Researcher: This site on a Pseudomonadota arylamine N-acetyltransferase mixes alanines and leucines with charged side chains. A binder has to cover the greasy surface while accommodating the polar groups beside it.

The target sequence is: MRALQSAHIAAIPFEAIDVWLGAGVSLAPAAIEDKLLRRGRGGYCYEQNGLFQRALVQLGFTVEPRIARVLWGGEGDGAFQPRTHMALRVEAEGQPWLVDVGFGAAVPTEPLPWHSDAVQDTALGRYRLVPTSFGRKLEIESNGQWRPLYEVFDEPPQPQDFEVSNWFTSTHPDSVFRRHLIVARASPAGRTTLFDAELSFRSPDGAVRRQSLNAAQLESVLQDQFQLVVEPAWRARLAALTDQG

The starting design, a 69-residue minibinder, is: DDDDDDDDDEERRELRRINNTLRQLLQQVLNNDGGGDPETIEELLRAAEAYARLYRRQRRRAEREEEDR

Co-folded model of the target and the binder:
Amino acid sequence: MRALQSAHIAAIPFEAIDVWLGAGVSLAPAAIEDKLLRRGRGGYCYEQNGLFQRALVQLGFTVEPRIARVLWGGEGDGAFQPRTHMALRVEAEGQPWLVDVGFGAAVPTEPLPWHSDAVQDTALGRYRLVPTSFGRKLEIESNGQWRPLYEVFDEPPQPQDFEVSNWFTSTHPDSVFRRHLIVARASPAGRTTLFDAELSFRSPDGAVRRQSLNAAQLESVLQDQFQLVVEPAWRARLAALTDQG
Amino acid sequence: DDDDDDDDDEERRELRRINNTLRQLLQQVLNNDGGGDPETIEELLRAAEAYARLYRRQRRRAEREEEDR
């Protein structure tokens, strides 16, 4: 399970390009498989964890999806924190684990024991799960401080809950994925994130480098860093990201 | 057009090849075409390890080039 999670995250990038383009996102299993496995695209949390859940079930794991409230970057009014993330609870080695291949830039790349609040050292960060009234809060250590990523809920959702949250996350004008191009991947070498025309690399030791890209570099990064074939329909939007004047 | 440029192109081709293999093996798992057998799982793990190794080497080269600027 650990090696499969790490392999998935390294090979199939997090990306919300279809949302950014306004094309919407289908959660139908055949559509996800066509997009992520045949067309060489990535996806965001519902696509990624939906695919990974089905793969794990075929491999003999007991897997339960869980809805989560995103907390990462959530300064401001706490009254508007919708439950727009999907993660997995996977039974293995006689216990449940938090498994996630779809959170994006800060995704935990290894399974985390669901019932432990001890610090977990992973290849790409130190994590902990802190009990809450309704589940567990996932936190990552950053610059000597614990930063919240999301609160995953104990209550099992229905599949329709993800249809509702996907519709909101893919169509609402305030969705960060409608407003910005966001692409991310992680491997043992570090984390690579594209936010509009800004490329960031975070090494395993936490060092960060940033670079602003021109249009040719942006296309090269999508192909070389993320293994995404740039489609003709993307090019005008990609060029607009680099045109500040 | 030096040996370093040829190595970069060869690494990009290898990364694409391994990526395609991972996606094809995942599709086999989802289709239940022997996806639960140990050999398919081992092939997935080998491909993932090869991908991670190549990607780490590509990162180290980029870091050296940045330091030389």

Modeller: Structures and binding changes alike are computed predictions, not measurements. Each mutant is built on the current lead, and its edits carry forward only if it takes over. Residues belong to the binder unless I assign them to the target.

Researcher: In which direction do E14Q and R16T push binding?

Modeller: Predicted binding stays about level. In helix 1, position 14 has no steady contact either way. R16 grazes target Q223, D224 and Q227, while T16 hydrogen-bonds to that Q227 without evident benefit.

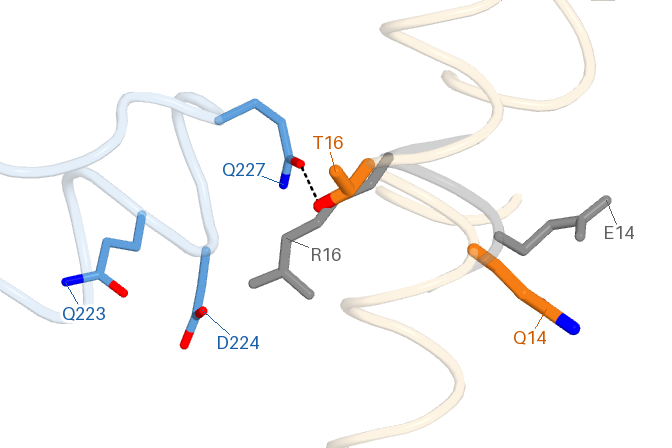
R16T and E14Q with target Q223, D224 and Q227; old side chains are gray, new ones orange and target residues blue. The close-ups each come from a single predicted structure, whose polar contacts are dashed; a bond that most other predictions lack is treated as absent in the text.

Researcher: Is R12N with L30K an upgrade or a downgrade?

Modeller: A large predicted downgrade, with no reliable placement. In helix 1, R12 forms a salt bridge with target D224, and L30 nestles among target E33, L51, R54 and A55. Losing the bridge or burying lysine's charge could be responsible.

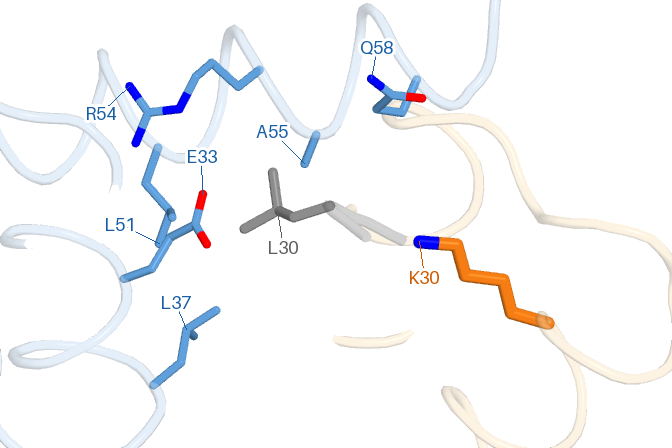
L30K laid onto the earlier pose, near target E33, L51, R54 and A55.

Researcher: Would you expect L22M and R23N to help engagement?

Modeller: No, they should hinder it severely, and the pose becomes uncertain. L22 only brushes target A11, but its helix 1 neighbour R23 hydrogen-bonds to the target backbone at A11, L36 and R41. Asparagine is probably too short to span those sites.

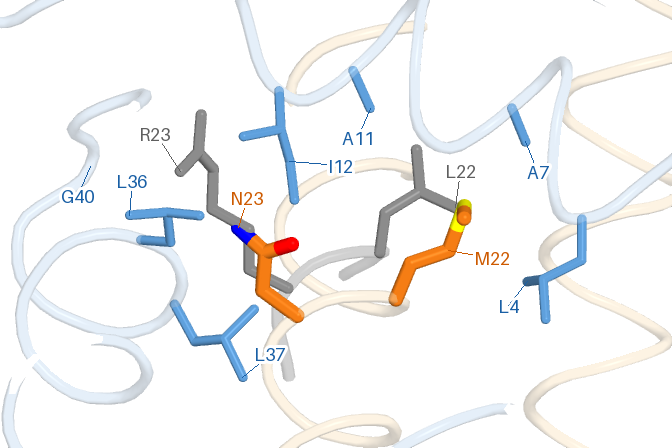
R23N and L22M near target A11, L36, L37 and G40.

Researcher: How does I41V with R59E compare with the current lead?

Modeller: It probably matches it. Both helix 2 contacts loosen, position 41 with target L59 and position 59 with target A189 and F201. Removing a positive charge near target R209 may compensate.

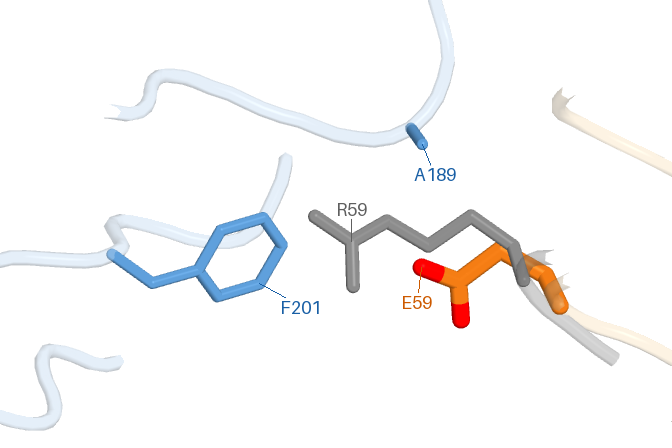
R59E near target A189 and F201, with the old binder laid onto the new pose.

Researcher: L30F with R56Y would impair recognition. True?

Modeller: True, predicted recognition drops sharply, leaving no dependable pose. R56 in helix 2 merely skims target P188 and A189, so I suspect phenylalanine is too bulky for L30's niche, though neither edit is isolated.

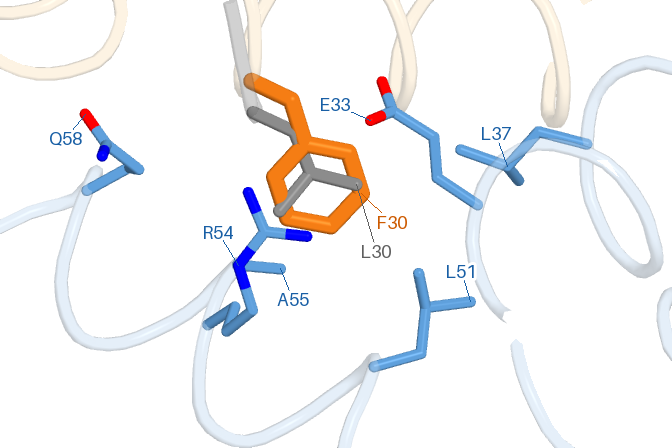
L30F among target E33, L51, R54 and A55.

Researcher: Which way do L22F and A52L move binding?

Modeller: Far upward in the prediction, making this the current lead. Where L22 grazes target A11, F22 covers target L4, A7, H8 and A11. In helix 2, A52 has no steady partner, while L52 reaches target A3, S6, A7 and P188. The target's small alanines plausibly leave room for larger hydrophobic groups, and either edit or both may contribute.

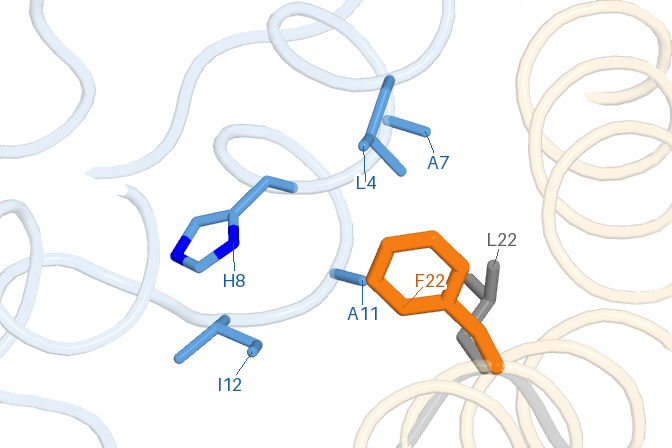
L22F beside target L4, A7, H8 and A11.

Researcher: Is R23W with L52W a step up or down?

Modeller: A long step down in modelled binding, with no trustworthy placement. Tryptophan cannot reproduce R23's several hydrogen bonds to the target backbone, and it may overfill L52's space beside target A7 and P188.

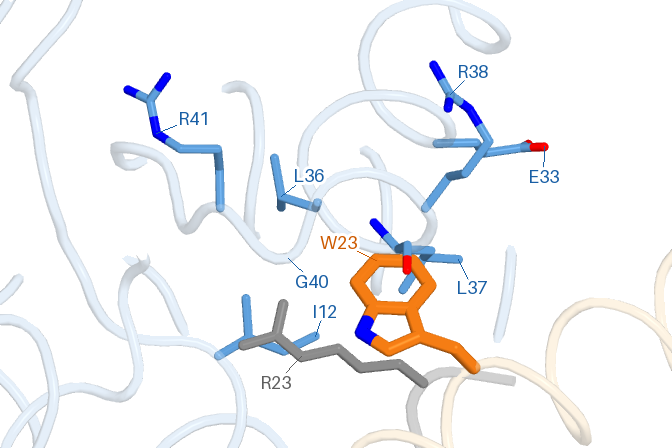
R23W laid onto the earlier pose, near target L36, L37, G40 and R41.

Researcher: Should N32S and Y55R help engagement?

Modeller: Yes, they should help, and this mutant becomes the current lead. Loop position 32 skims target Q58 either way. In helix 2, R55 keeps Y55's packing against target S187 and P188, but loses its contact with target A10 and its hydrogen bond to target R185, now a nearby like charge. R59 gains contact with target A189, yet the contacts don't clearly explain the improvement.

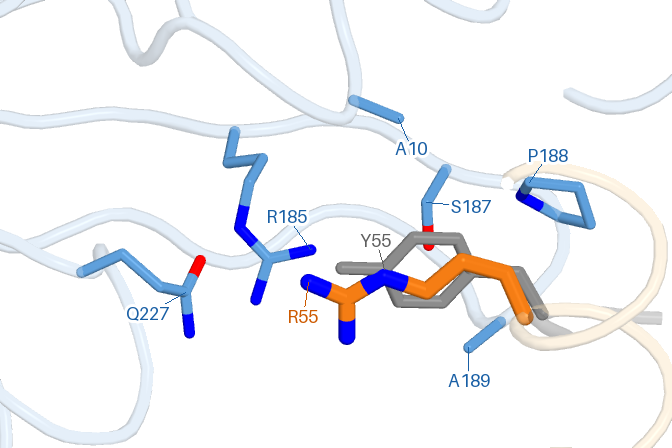
Y55R near target A10, R185, S187 and P188.

Researcher: Evaluate N31D with G36L against the current lead.

Modeller: It probably performs about the same. N31, ending helix 1, grazes target E33, and D31 puts a like charge there. In the loop, L36 trades glycine's backbone hydrogen bond with target Q58 for packing against target L59. Gains and losses may cancel.

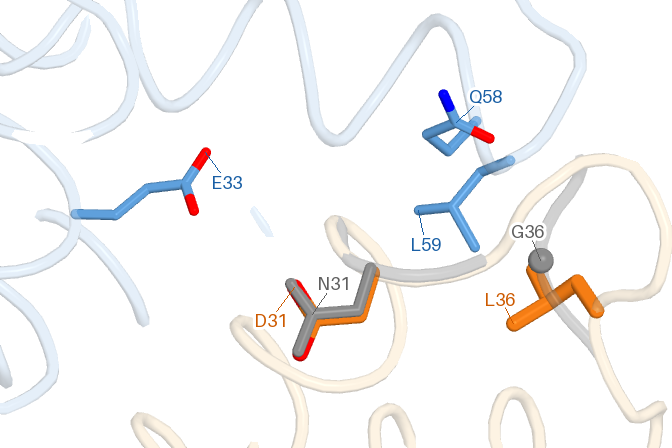
G36L and N31D near target E33, Q58 and L59.

Researcher: L44V with A62Y would weaken recognition. Is that so?

Modeller: Yes, the predicted loss is large. In helix 2, V44 still meets target L4, and position 62 goes from no steady contact to brushing target F201. Valine's shorter reach and lower helix propensity might matter, but the contacts leave the size of the drop unexplained.

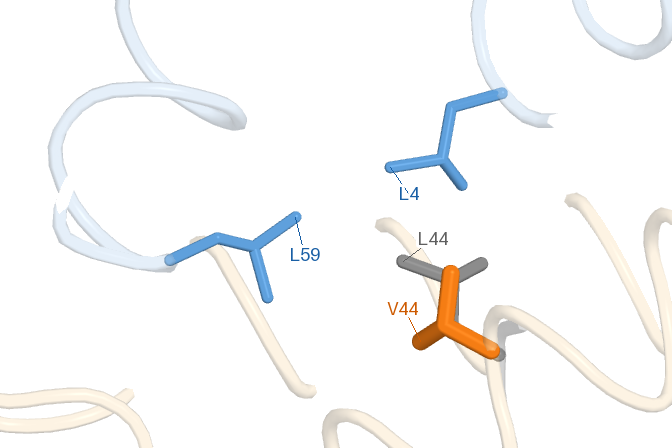
L44V near target L4 and L59.

Researcher: Where do N19Y and V29L take binding?

Modeller: Steeply downward, as modelled. In helix 1, Y19 touches target A11 and Q227 but loses N19's hydrogen bond to the target backbone at A11. L29 adds target A55 to its contacts, while R23 loses its bond to target R41. Extra bulk may disturb the hydrogen-bond network.

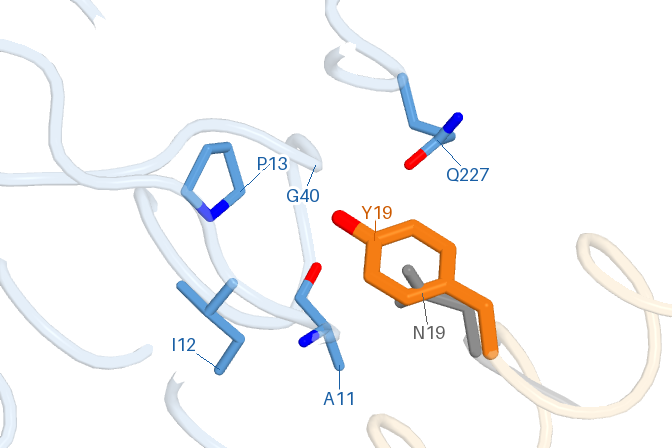
N19Y near target A11, I12 and Q227.

Researcher: Is L44V with R59E an upgrade or a downgrade?

Modeller: A major computed downgrade. V44 now scarcely reaches target L4. E59 gives up R59's contact with target P204 but gains a salt bridge to target R185 and a hydrogen bond to target S187. Both mutants containing L44V fare badly, which casts suspicion on valine.

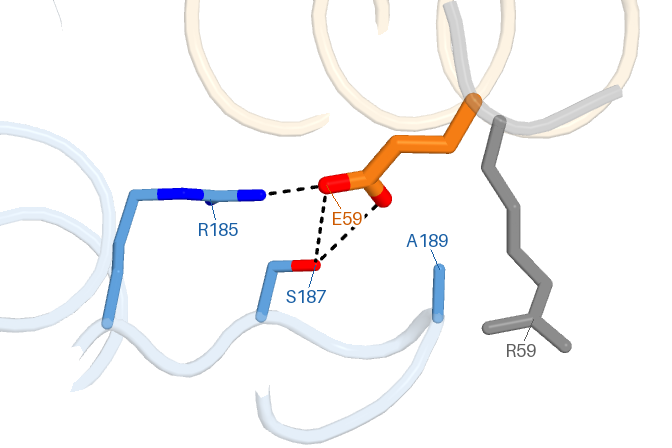
R59E near target R185, S187 and A189, with the old binder laid onto the new pose.

Researcher: Would A48L and L52R help the binder engage?

Modeller: No, they should hinder it greatly. In helix 2, L48 presses against target A3, L4 and A7, which alanine only skims, but R52 retains just a glancing contact with target A3. L52's largely nonpolar patch probably suits a charge poorly, and L48 may crowd the interface.

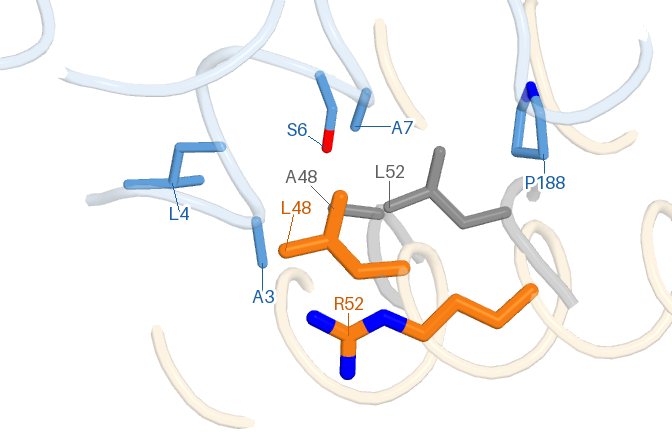
L52R and A48L near target A3, L4, A7 and P188.

Researcher: How does I41T with Y51D measure up?

Modeller: It probably falls far below the current lead. T41 still meets target L59, but D51 in helix 2 loses most of tyrosine's coverage of target A10 and A11. N19 and R23 also lose their hydrogen bonds to target A11. A small charged group seems a poor cover for alanines.

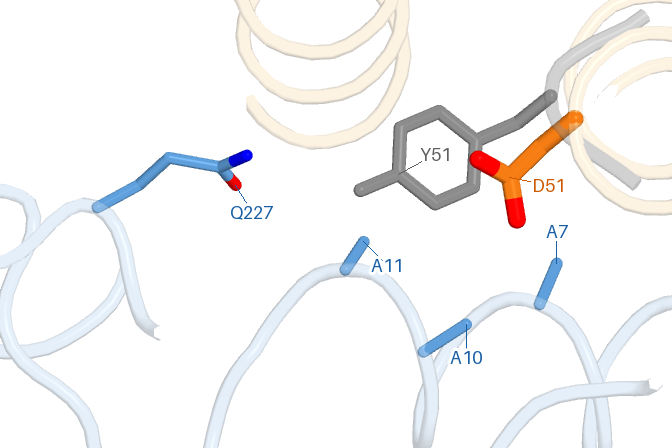
Y51D near target A7, A10 and A11.

Researcher: F22W with R56V would impair recognition. True or false?

Modeller: True, and heavily so in the prediction. W22 keeps phenylalanine's contacts and adds target I12, while V56, like R56, rests against target P188. The contacts don't explain the loss, though a strained ring fit or a less stable helix might.

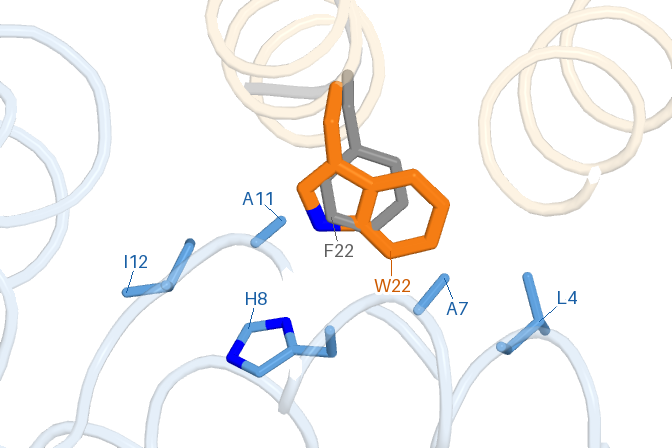
F22W beside target L4, A7, H8, A11 and I12.

Researcher: In which direction do Y51F and R56A shift binding?

Modeller: Predicted binding falls a long way. F51 still covers target A10 and A11 and adds target Q227, whereas A56 loses target P188. That lost contact or tyrosine's missing hydroxyl could be the cause.

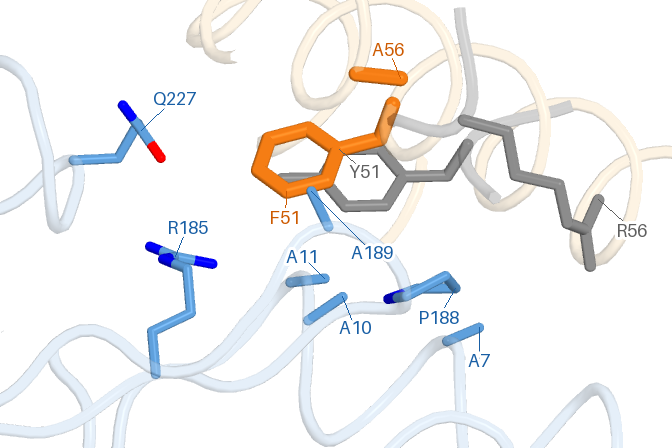
Y51F and R56A near target A10, A11, P188 and Q227.

Researcher: Is L30R with G34A a gain or a loss?

Modeller: A large expected loss, without a reliable pose. G34 in the loop only grazes target Q58, though its flexibility may matter. Arginine, like lysine and phenylalanine, probably fits poorly where L30 meets target L51 and A55.

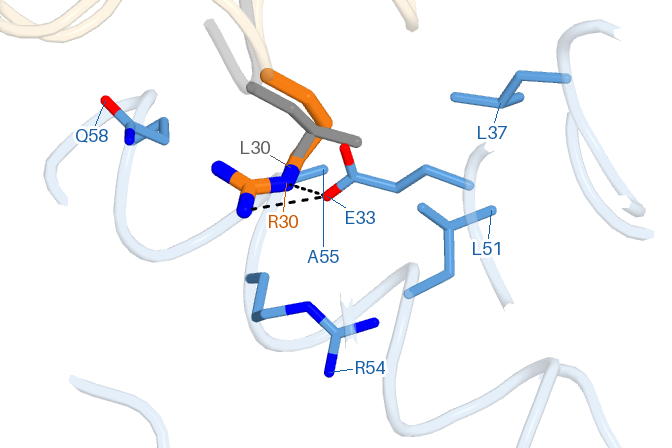
L30R among target E33, L51, R54 and A55.

Researcher: Do you expect N19D and R59E to aid engagement?

Modeller: No, it should suffer badly. E59 hydrogen-bonds to target S187, but D19 loses the bond to the target backbone at A11. Aspartate lacks asparagine's amide donor, and tyrosine loses the same bond, suggesting that it matters.

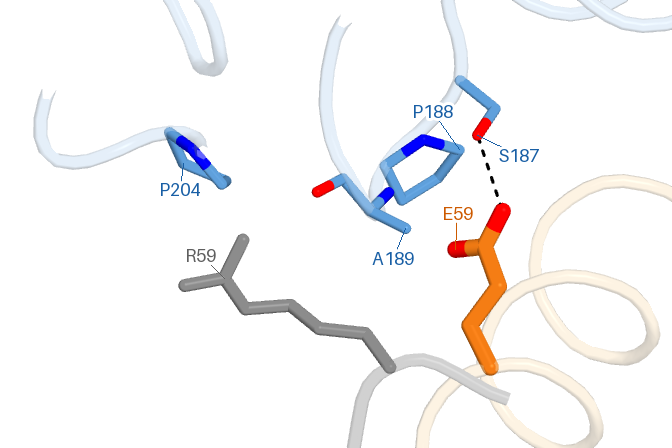
R59E near target S187, A189 and P204.

Researcher: Which design comes out best overall?

Modeller: The one carrying L22F, N32S, A52L and Y55R. It has a confidently modelled interface and is predicted to bind far better than the start.

Its sequence is: DDDDDDDDDEERRELRRINNTFRQLLQQVLNSDGGGDPETIEELLRAAEAYLRLRRRQRRRAEREEEDR

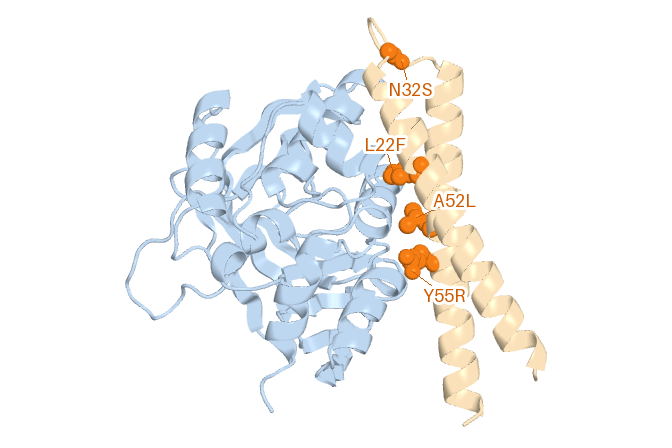
The final complex, with the target pale blue, the binder pale orange and side chains that differ from the start as orange spheres.

Researcher: What does this target want from a binder?

Modeller: The predictions favor closely fitted hydrophobic groups over the target's alanine-rich helix: F22, L44, Y51 and L52. They also favor leucine at 30, against target L51 and A55, and the donors N19 and R23 for the target backbone. Arginines at 55 and 56 appear to suit the area around target P188.

Because edits come in pairs, individual preferences remain inferences. The predictions argue against charges at 30, 51 and 52, tryptophan at 22, 23 and 52, phenylalanine at 30, and shorter side chains at 44 and 56. They also discourage gaining contacts at the expense of the hydrogen bonds from N19 and R23.